# A minibinder against a HEPN domain-containing protein from Thermoprotei

Target, the HEPN domain-containing protein (possibly a single domain of it): MSFLLENAKNFFHDANRDFEEGIWNLSVFRSEQALQLCVKYKLYTYLGDYTKTHNLKELLEALKRFENVNVDSLMVDFLTQSYMSKRYLPYVFSKETAEKVLKFVENLMKMLKCL

Starting minibinder, 82 residues: MDYAAIYKKALDNAKTDEEAIEILRKAVKRLRKLFEEYKRTGDEKVFKQIQRLFTVILDKLLAMFSKHPEQDKLLLELMSIN

The predicted pose of the binder on its target:
Amino acid sequence: MSFLLENAKNFFHDANRDFEEGIWNLSVFRSEQALQLCVKYKLYTYLGDYTKTHNLKELLEALKRFENVNVDSLMVDFLTQSYMSKRYLPYVFSKETAEKVLKFVENLMKMLKCL
Amino acid sequence: MDYAAIYKKALDNAKTDEEAIEILRKAVKRLRKLFEEYKRTGDEKVFKQIQRLFTVILDKLLAMFSKHPEQDKLLLELMSIN
């Protein structure tokens, strides 16, 4: 169970490194993974288990039963879809998008006490 | 024709979120047409236009402050184009 929190922190640090190296797409993906693991960790602390889904939106909705999580729903939808469609992406995420994602994930992970 | 530049200029000039949403709807429709053209032709210039227009659309959707049901719908449409 401590692996969820440790891995969440590691993915977040990796996402920052990707951003600093100009690898915007990878920074977005690792940011989403960090947040997903953070939310799973929090659900485990409340329930002794967590849903097995990789759907970030579903995980955050489940977490709302225990915490007041007020988040940008468009960003959550973007991150959820980015994970679900990653293998078929012809797209290039901008530095601006990667930066917004990194800030969003950092703020939320701090609020949830994963950072 | 540089669709990314055309739509970016239009989006920068939009005065309301409703105007921006309508421009974004047209941009997504254009993006679908570009994908159809790329599938038919394999033209790398068309592929580069797809990438540039996708970035313009996504950057605007994520920059908008109001929560509008059409924003979510357009995001899902954007991310589903293949």

The site combined a helical surface of the target, bearing Leu74, Asp77, Phe78 and Gln81, with a loop running through Pro90, Tyr91, Val92, Phe93 and Ser94. In the starting design, the binder's third helix lay along the loop and reached across to the helical surface, which the fourth helix also covered. All structures and changes in binding described here were computed, and none has been tested by experiment.

Variant 1. Editing binder phenylalanine 54 to aspartate, in the third helix, made the modelled interaction much weaker than in the starting design. Phe54 had rested against target Tyr91 and Phe93, whereas the aspartate variant could not be placed reliably on the target. The loss of a ring that fitted between aromatic neighbours was the likely cause.

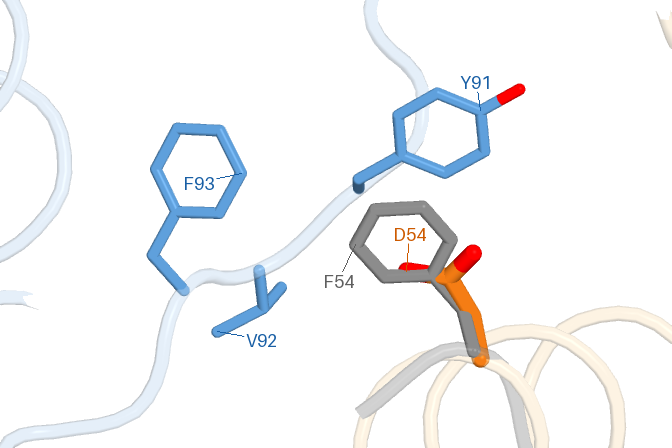
Phenylalanine 54 to aspartate, laid onto the earlier design's pose, with the old side chain in gray, the new one in orange and target Tyr91, Val92 and Phe93 in blue. Here and below, any dashes link polar atoms that lie close in one sampled model; the text goes by what most predictions agree on, which may be fewer bonds.

Variant 2. Changing binder phenylalanine 54 to glutamate also weakened the modelled interaction greatly. No dependable arrangement of the complex emerged. Glutamate reaches farther than aspartate, but its extra length apparently could not replace a flat, nonpolar face against target Tyr91 and Phe93.

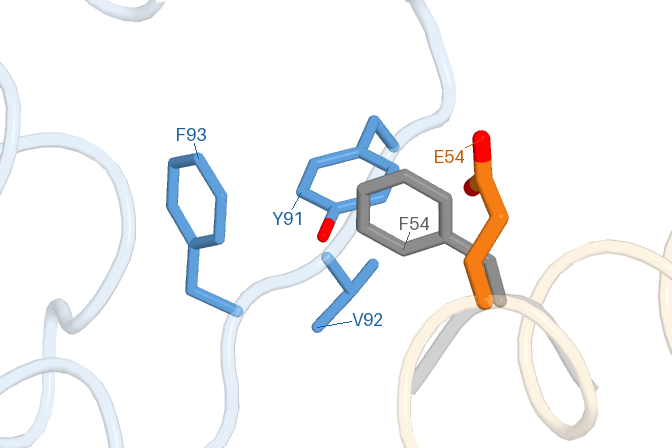
Phenylalanine 54 to glutamate, beside target Tyr91, Val92 and Phe93.

Variant 3. With the edit of binder glutamine 71 to tryptophan, in the fourth helix, the modelled interaction became much weaker. Gln71 had only grazed target Leu74, yet the variant had no well-defined position on the target. A bulky indole may have been hard to accommodate there, although so light a contact did not establish the cause.

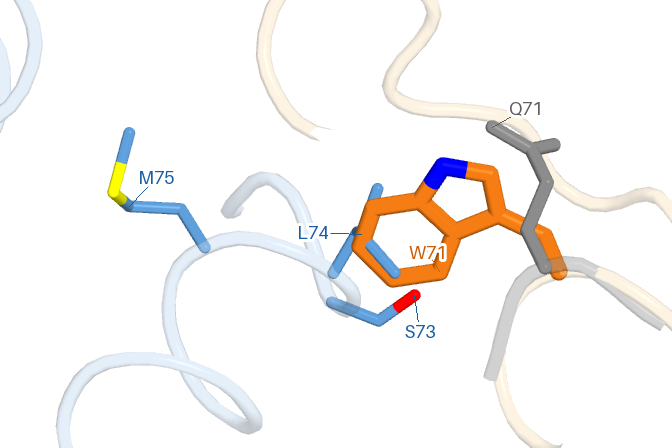
Glutamine 71 to tryptophan, laid onto the earlier design's pose, near target Ser73, Leu74 and Met75.

Variant 4. The edit of binder aspartate 59 to glutamate, in the third helix, gave a weaker modelled interaction. Asp59 had formed hydrogen bonds with target Ser94 and Thr97, despite lying near the like charge of Glu96. With glutamate, the binder's placement became uncertain. Since the charge was unchanged, the added methylene probably moved the carboxylate out of register with the two hydroxyl groups.

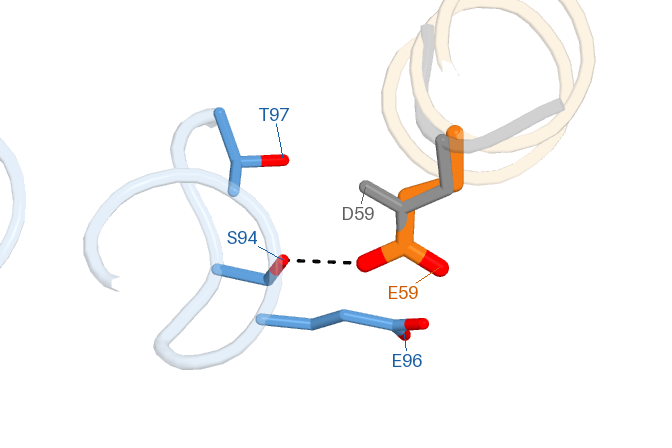
Aspartate 59 to glutamate, with target Ser94, Glu96 and Thr97.

Variant 5. The modelled interaction weakened on changing binder leucine 61 to phenylalanine, also in the third helix. Leu61 had made marginal contact with target Leu74, and the variant yielded no convincing complex. The larger, stiffer side chain may have disturbed nearby packing. The starting design remained the running best.

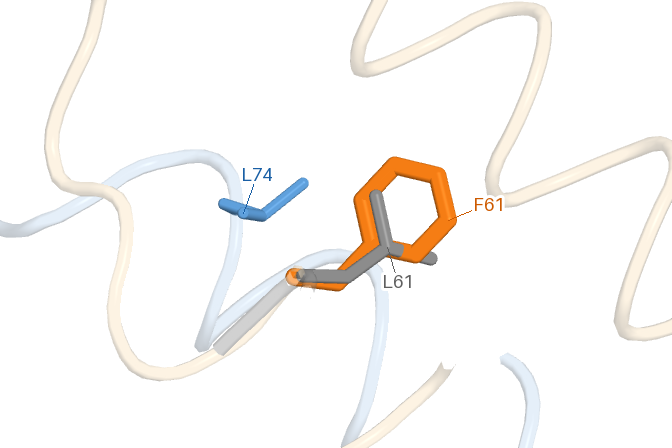
Leucine 61 to phenylalanine, near target Leu74.

Variant 6. Changing binder isoleucine 50 to alanine, in the third helix, made the modelled interaction stronger. Neither side chain touched the target consistently. Elsewhere, however, binder Phe35 gained contact with target Leu89, and the backbone of binder Met79 formed a hydrogen bond to target Tyr91. The effect therefore seemed indirect, with the smaller residue perhaps letting the helices settle against the target loop. Ala50 was carried forward in the running best.

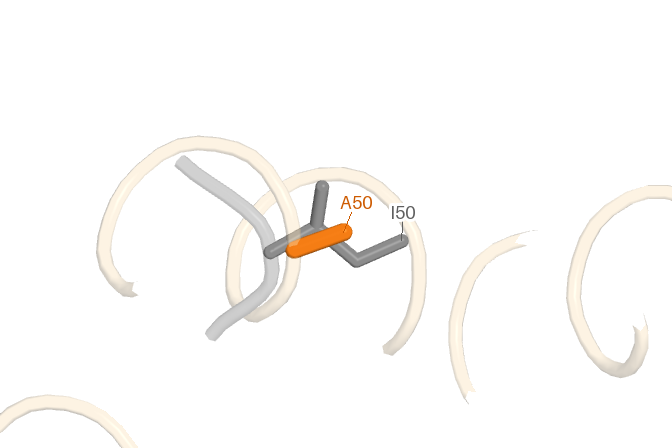
Isoleucine 50 to alanine, with no target residue close enough to be drawn.

Variant 7. Editing binder methionine 79 to isoleucine, in the fourth helix, left the modelled interaction far weaker than in the new running best. Met79 had nestled among target Phe78, Gln81, Ser82 and Tyr91, with its backbone bonded to the tyrosine. The variant could not be positioned with confidence. Both residues are hydrophobic, which suggested that this patch needed the reach and flexibility of methionine, qualities that a β-branched side chain lacks.

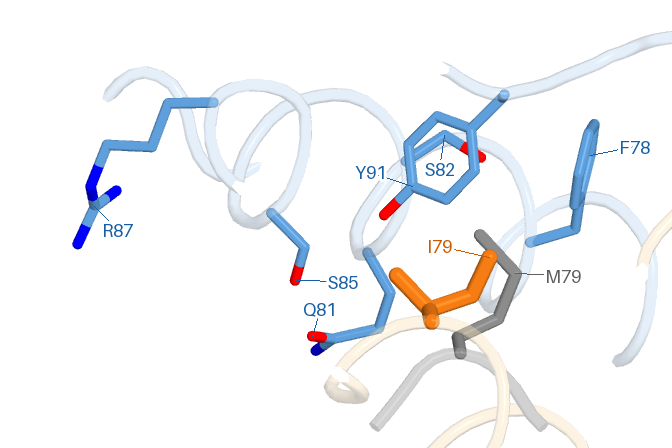
Methionine 79 to isoleucine, among target residues including Phe78, Gln81, Ser82 and Tyr91.

Variant 8. With the edit of binder phenylalanine 65 to glycine, in the loop after the third helix, the modelled interaction grew stronger. Phe65 had made no lasting contact with the target, while Gly65 brushed target Asp72 and Leu74. The adjacent binder Ser66 gained a hydrogen bond to target Ser73, possibly because glycine freed the loop to approach. In exchange, binder Phe35 left target Leu89, and binder Thr55 lost its hydrogen bond to the backbone of target Val92. Gly65 joined Ala50 in the running best.

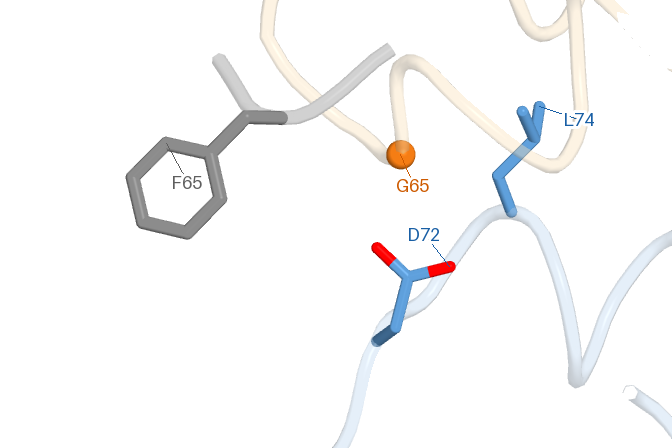
Phenylalanine 65 to glycine, with the old binder laid onto the new pose, near target Asp72 and Leu74.

Variant 9. Changing binder phenylalanine 54 to isoleucine weakened the modelled interaction sharply. Where the ring had met target Tyr91 and Phe93, there was no longer a trustworthy complex to inspect. A hydrophobic replacement had now fared poorly alongside the two acidic ones, implying that the size and aromatic shape of phenylalanine mattered beyond its nonpolar character.

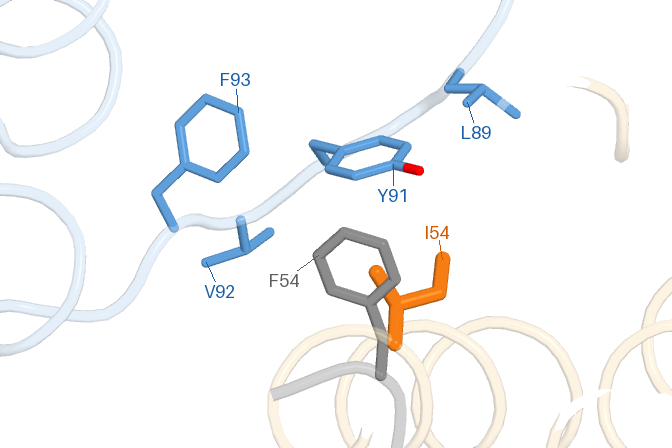
Phenylalanine 54 to isoleucine, with target Leu89, Tyr91, Val92 and Phe93.

Variant 10. The edit of binder phenylalanine 35 to leucine, in the second helix, produced a weaker modelled interaction. Phe35 had leaned on target Pro90, but leucine kept no regular contact with the target. Aromatic faces pair well with proline rings, and leucine was probably too short to substitute. The hydrogen bond from binder Thr55 to the backbone of target Val92 returned, evidently without making up the difference.

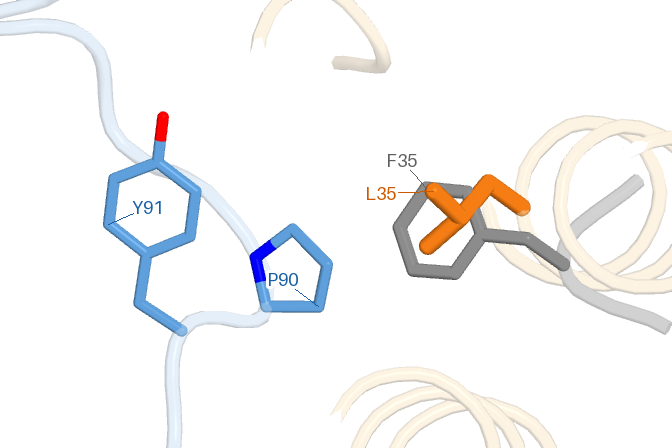
Phenylalanine 35 to leucine, beside target Pro90 and Tyr91.

Variant 11. Editing binder glutamine 51 to valine, in the third helix, made the modelled interaction far weaker. Gln51 had lain against target Tyr91 and Val92 and formed a hydrogen bond with the Val92 backbone. The variant's binding mode was unresolved. Valine has no polar side-chain group to offer an exposed backbone, which plausibly accounted for the loss.

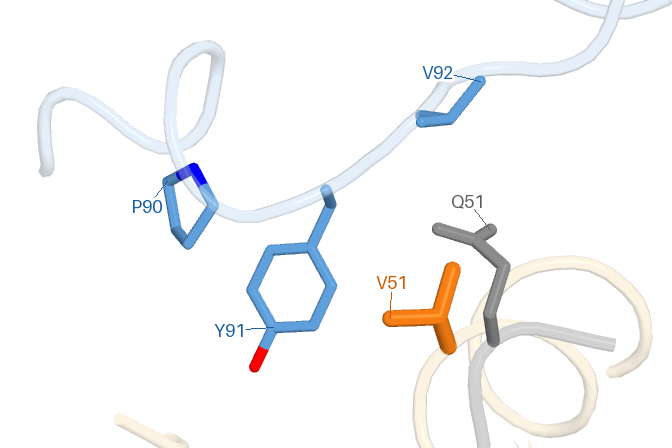
Glutamine 51 to valine, with target Pro90, Tyr91 and Val92.

Variant 12. A change in the binder loop, serine 66 to histidine, greatly weakened the modelled interaction. Ser66 had made a hydrogen bond to target Ser73 and, through its backbone, another to target Asp72. Histidine merely skimmed both residues, suggesting that its ring was too large for this close polar fit. Binder Phe35 regained target Leu89 and binder Asn82 bonded to the backbone of target Tyr88, but these gains did not appear to compensate.

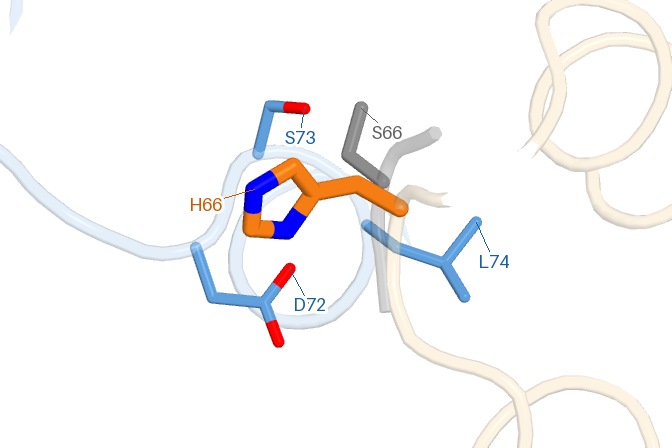
Serine 66 to histidine, near target Asp72, Ser73 and Leu74.

Variant 13. Changing the binder's own aspartate 72 to methionine, in the fourth helix, left the modelled interaction weaker. The aspartate had sat near the like charge of target Asp77, whereas methionine rested against target Ser73 and Asp77. Hydrogen bonds also appeared between binder Gln51 and the backbone of target Pro90, and between the backbone of binder Ile81 and target Tyr91. These changes looked favourable and did not explain the result.

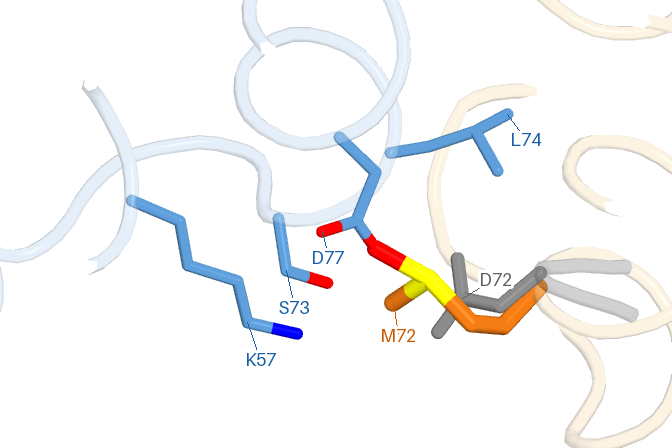
Binder aspartate 72 to methionine, with target Lys57, Ser73, Leu74 and Asp77.

Variant 14. After the edit of binder leucine 58 to glutamine, in the third helix, the modelled interaction was much weaker. Leu58 had bridged target Phe78 and Phe93, joining the helical and loop halves of the site. With glutamine, no reliable placement was found. Burying a polar amide against two phenyl rings would probably strip it of water without supplying hydrogen-bond partners. The running best still carried only Ala50 and Gly65.

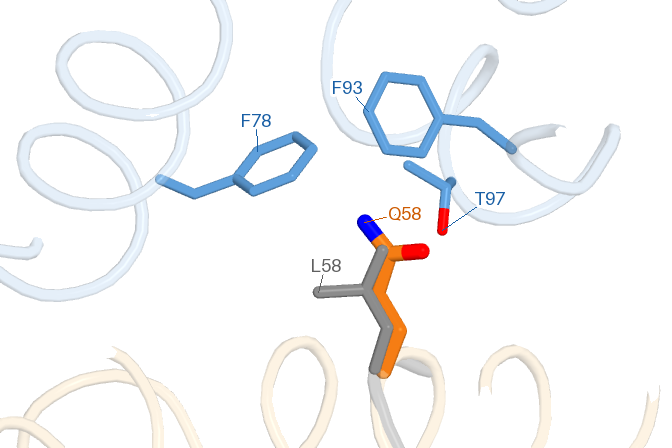
Leucine 58 to glutamine, laid onto the earlier design's pose, with target Phe78, Phe93 and Thr97.

Variant 15. Editing binder glutamine 51 to asparagine strengthened the modelled interaction. Asn51 no longer pressed against target Val92, but it kept the hydrogen bond to that residue's backbone and the contact with Tyr91. Binder Thr55 came to touch target Ser94, binder Leu62 exchanged target Thr97 for Met75, and the backbone of binder Ile81 bonded to target Tyr91. Unlike valine, asparagine preserved the amide, and its shorter reach may have seated the helix better. Asn51 was added to the running best.

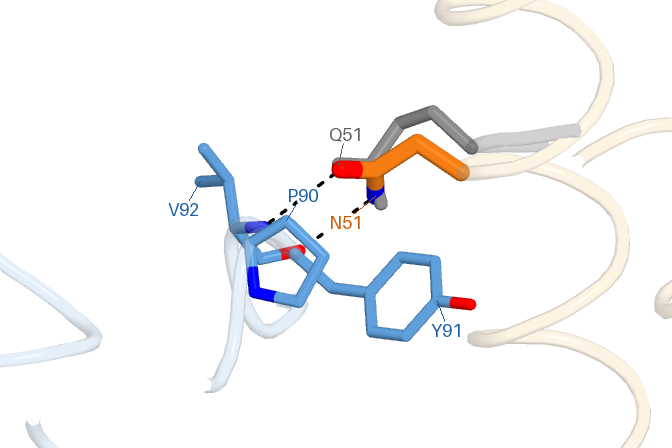
Glutamine 51 to asparagine, with target Pro90, Tyr91 and Val92.

Variant 16. Changing binder threonine 55 to asparagine, in the third helix, gave a stronger modelled interaction. Thr55 had simply rested on target Ser94. Asn55 lay against Phe93 and Ser94 and formed hydrogen bonds to the target backbone at Val92 and Ser94. An amide can both donate and accept hydrogen bonds, which probably suited this stretch of loop. Meanwhile, binder Leu62 recovered target Thr97, and binder Asp59 lost its packing against target Glu96. The edit was kept.

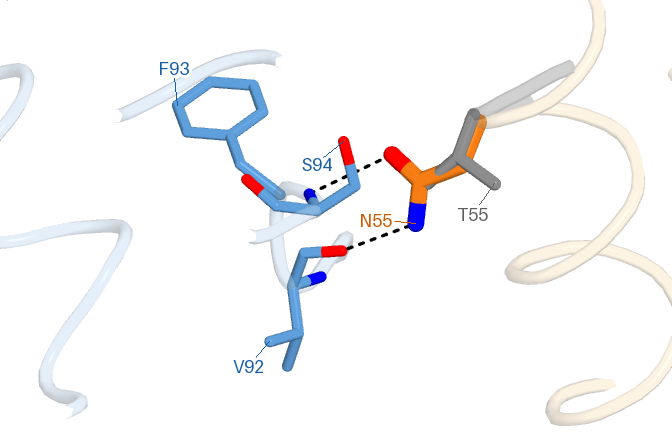
Threonine 55 to asparagine, beside target Val92, Phe93 and Ser94.

The best design overall combined isoleucine 50 to alanine, glutamine 51 to asparagine, threonine 55 to asparagine and phenylalanine 65 to glycine. Its modelled interaction was far stronger than that of the starting design, and its interface was predicted with confidence.

Final minibinder: MDYAAIYKKALDNAKTDEEAIEILRKAVKRLRKLFEEYKRTGDEKVFKQANRLFNVILDKLLAMGSKHPEQDKLLLELMSIN

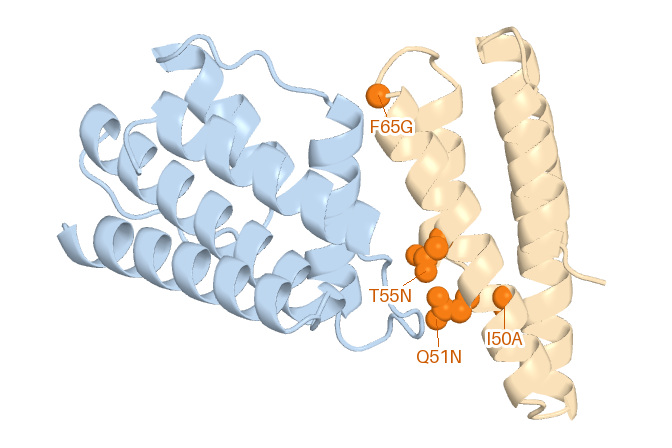
The whole final complex, with the target in pale blue, the binder in pale orange and the side chains that differ from the start as orange spheres.

Against this target, the predictions favoured a hydrophobic centre of closely matched shape. The binder did best with aromatic Phe54 against target Tyr91 and Phe93, nonpolar Leu58 across target Phe78 and Phe93, flexible Met79 over target Phe78, Gln81 and Ser82, and aromatic Phe35 on target Pro90. Binder Phe47, Leu62, Leu75 and Leu76 extended this surface, although they were not varied.

Around that centre, the predictions favoured short polar side chains: binder Asn51 and Asn55 for the backbone of the target loop, binder Asp59 for target Ser94 and Thr97, and binder Ser66 for target Asp72 and Ser73. Small residues were preferred at binder positions 50 and 65, probably for indirect reasons, and aspartate was preferred to methionine at binder position 72 despite the nearby like charge. The changes to avoid, by these predictions, were removing the binder's rings at 35 and 54, placing polar groups in the hydrophobic centre, using β-branched residues at 51 or 79, lengthening the acid at 59, and adding bulk at 61, 66 or 71.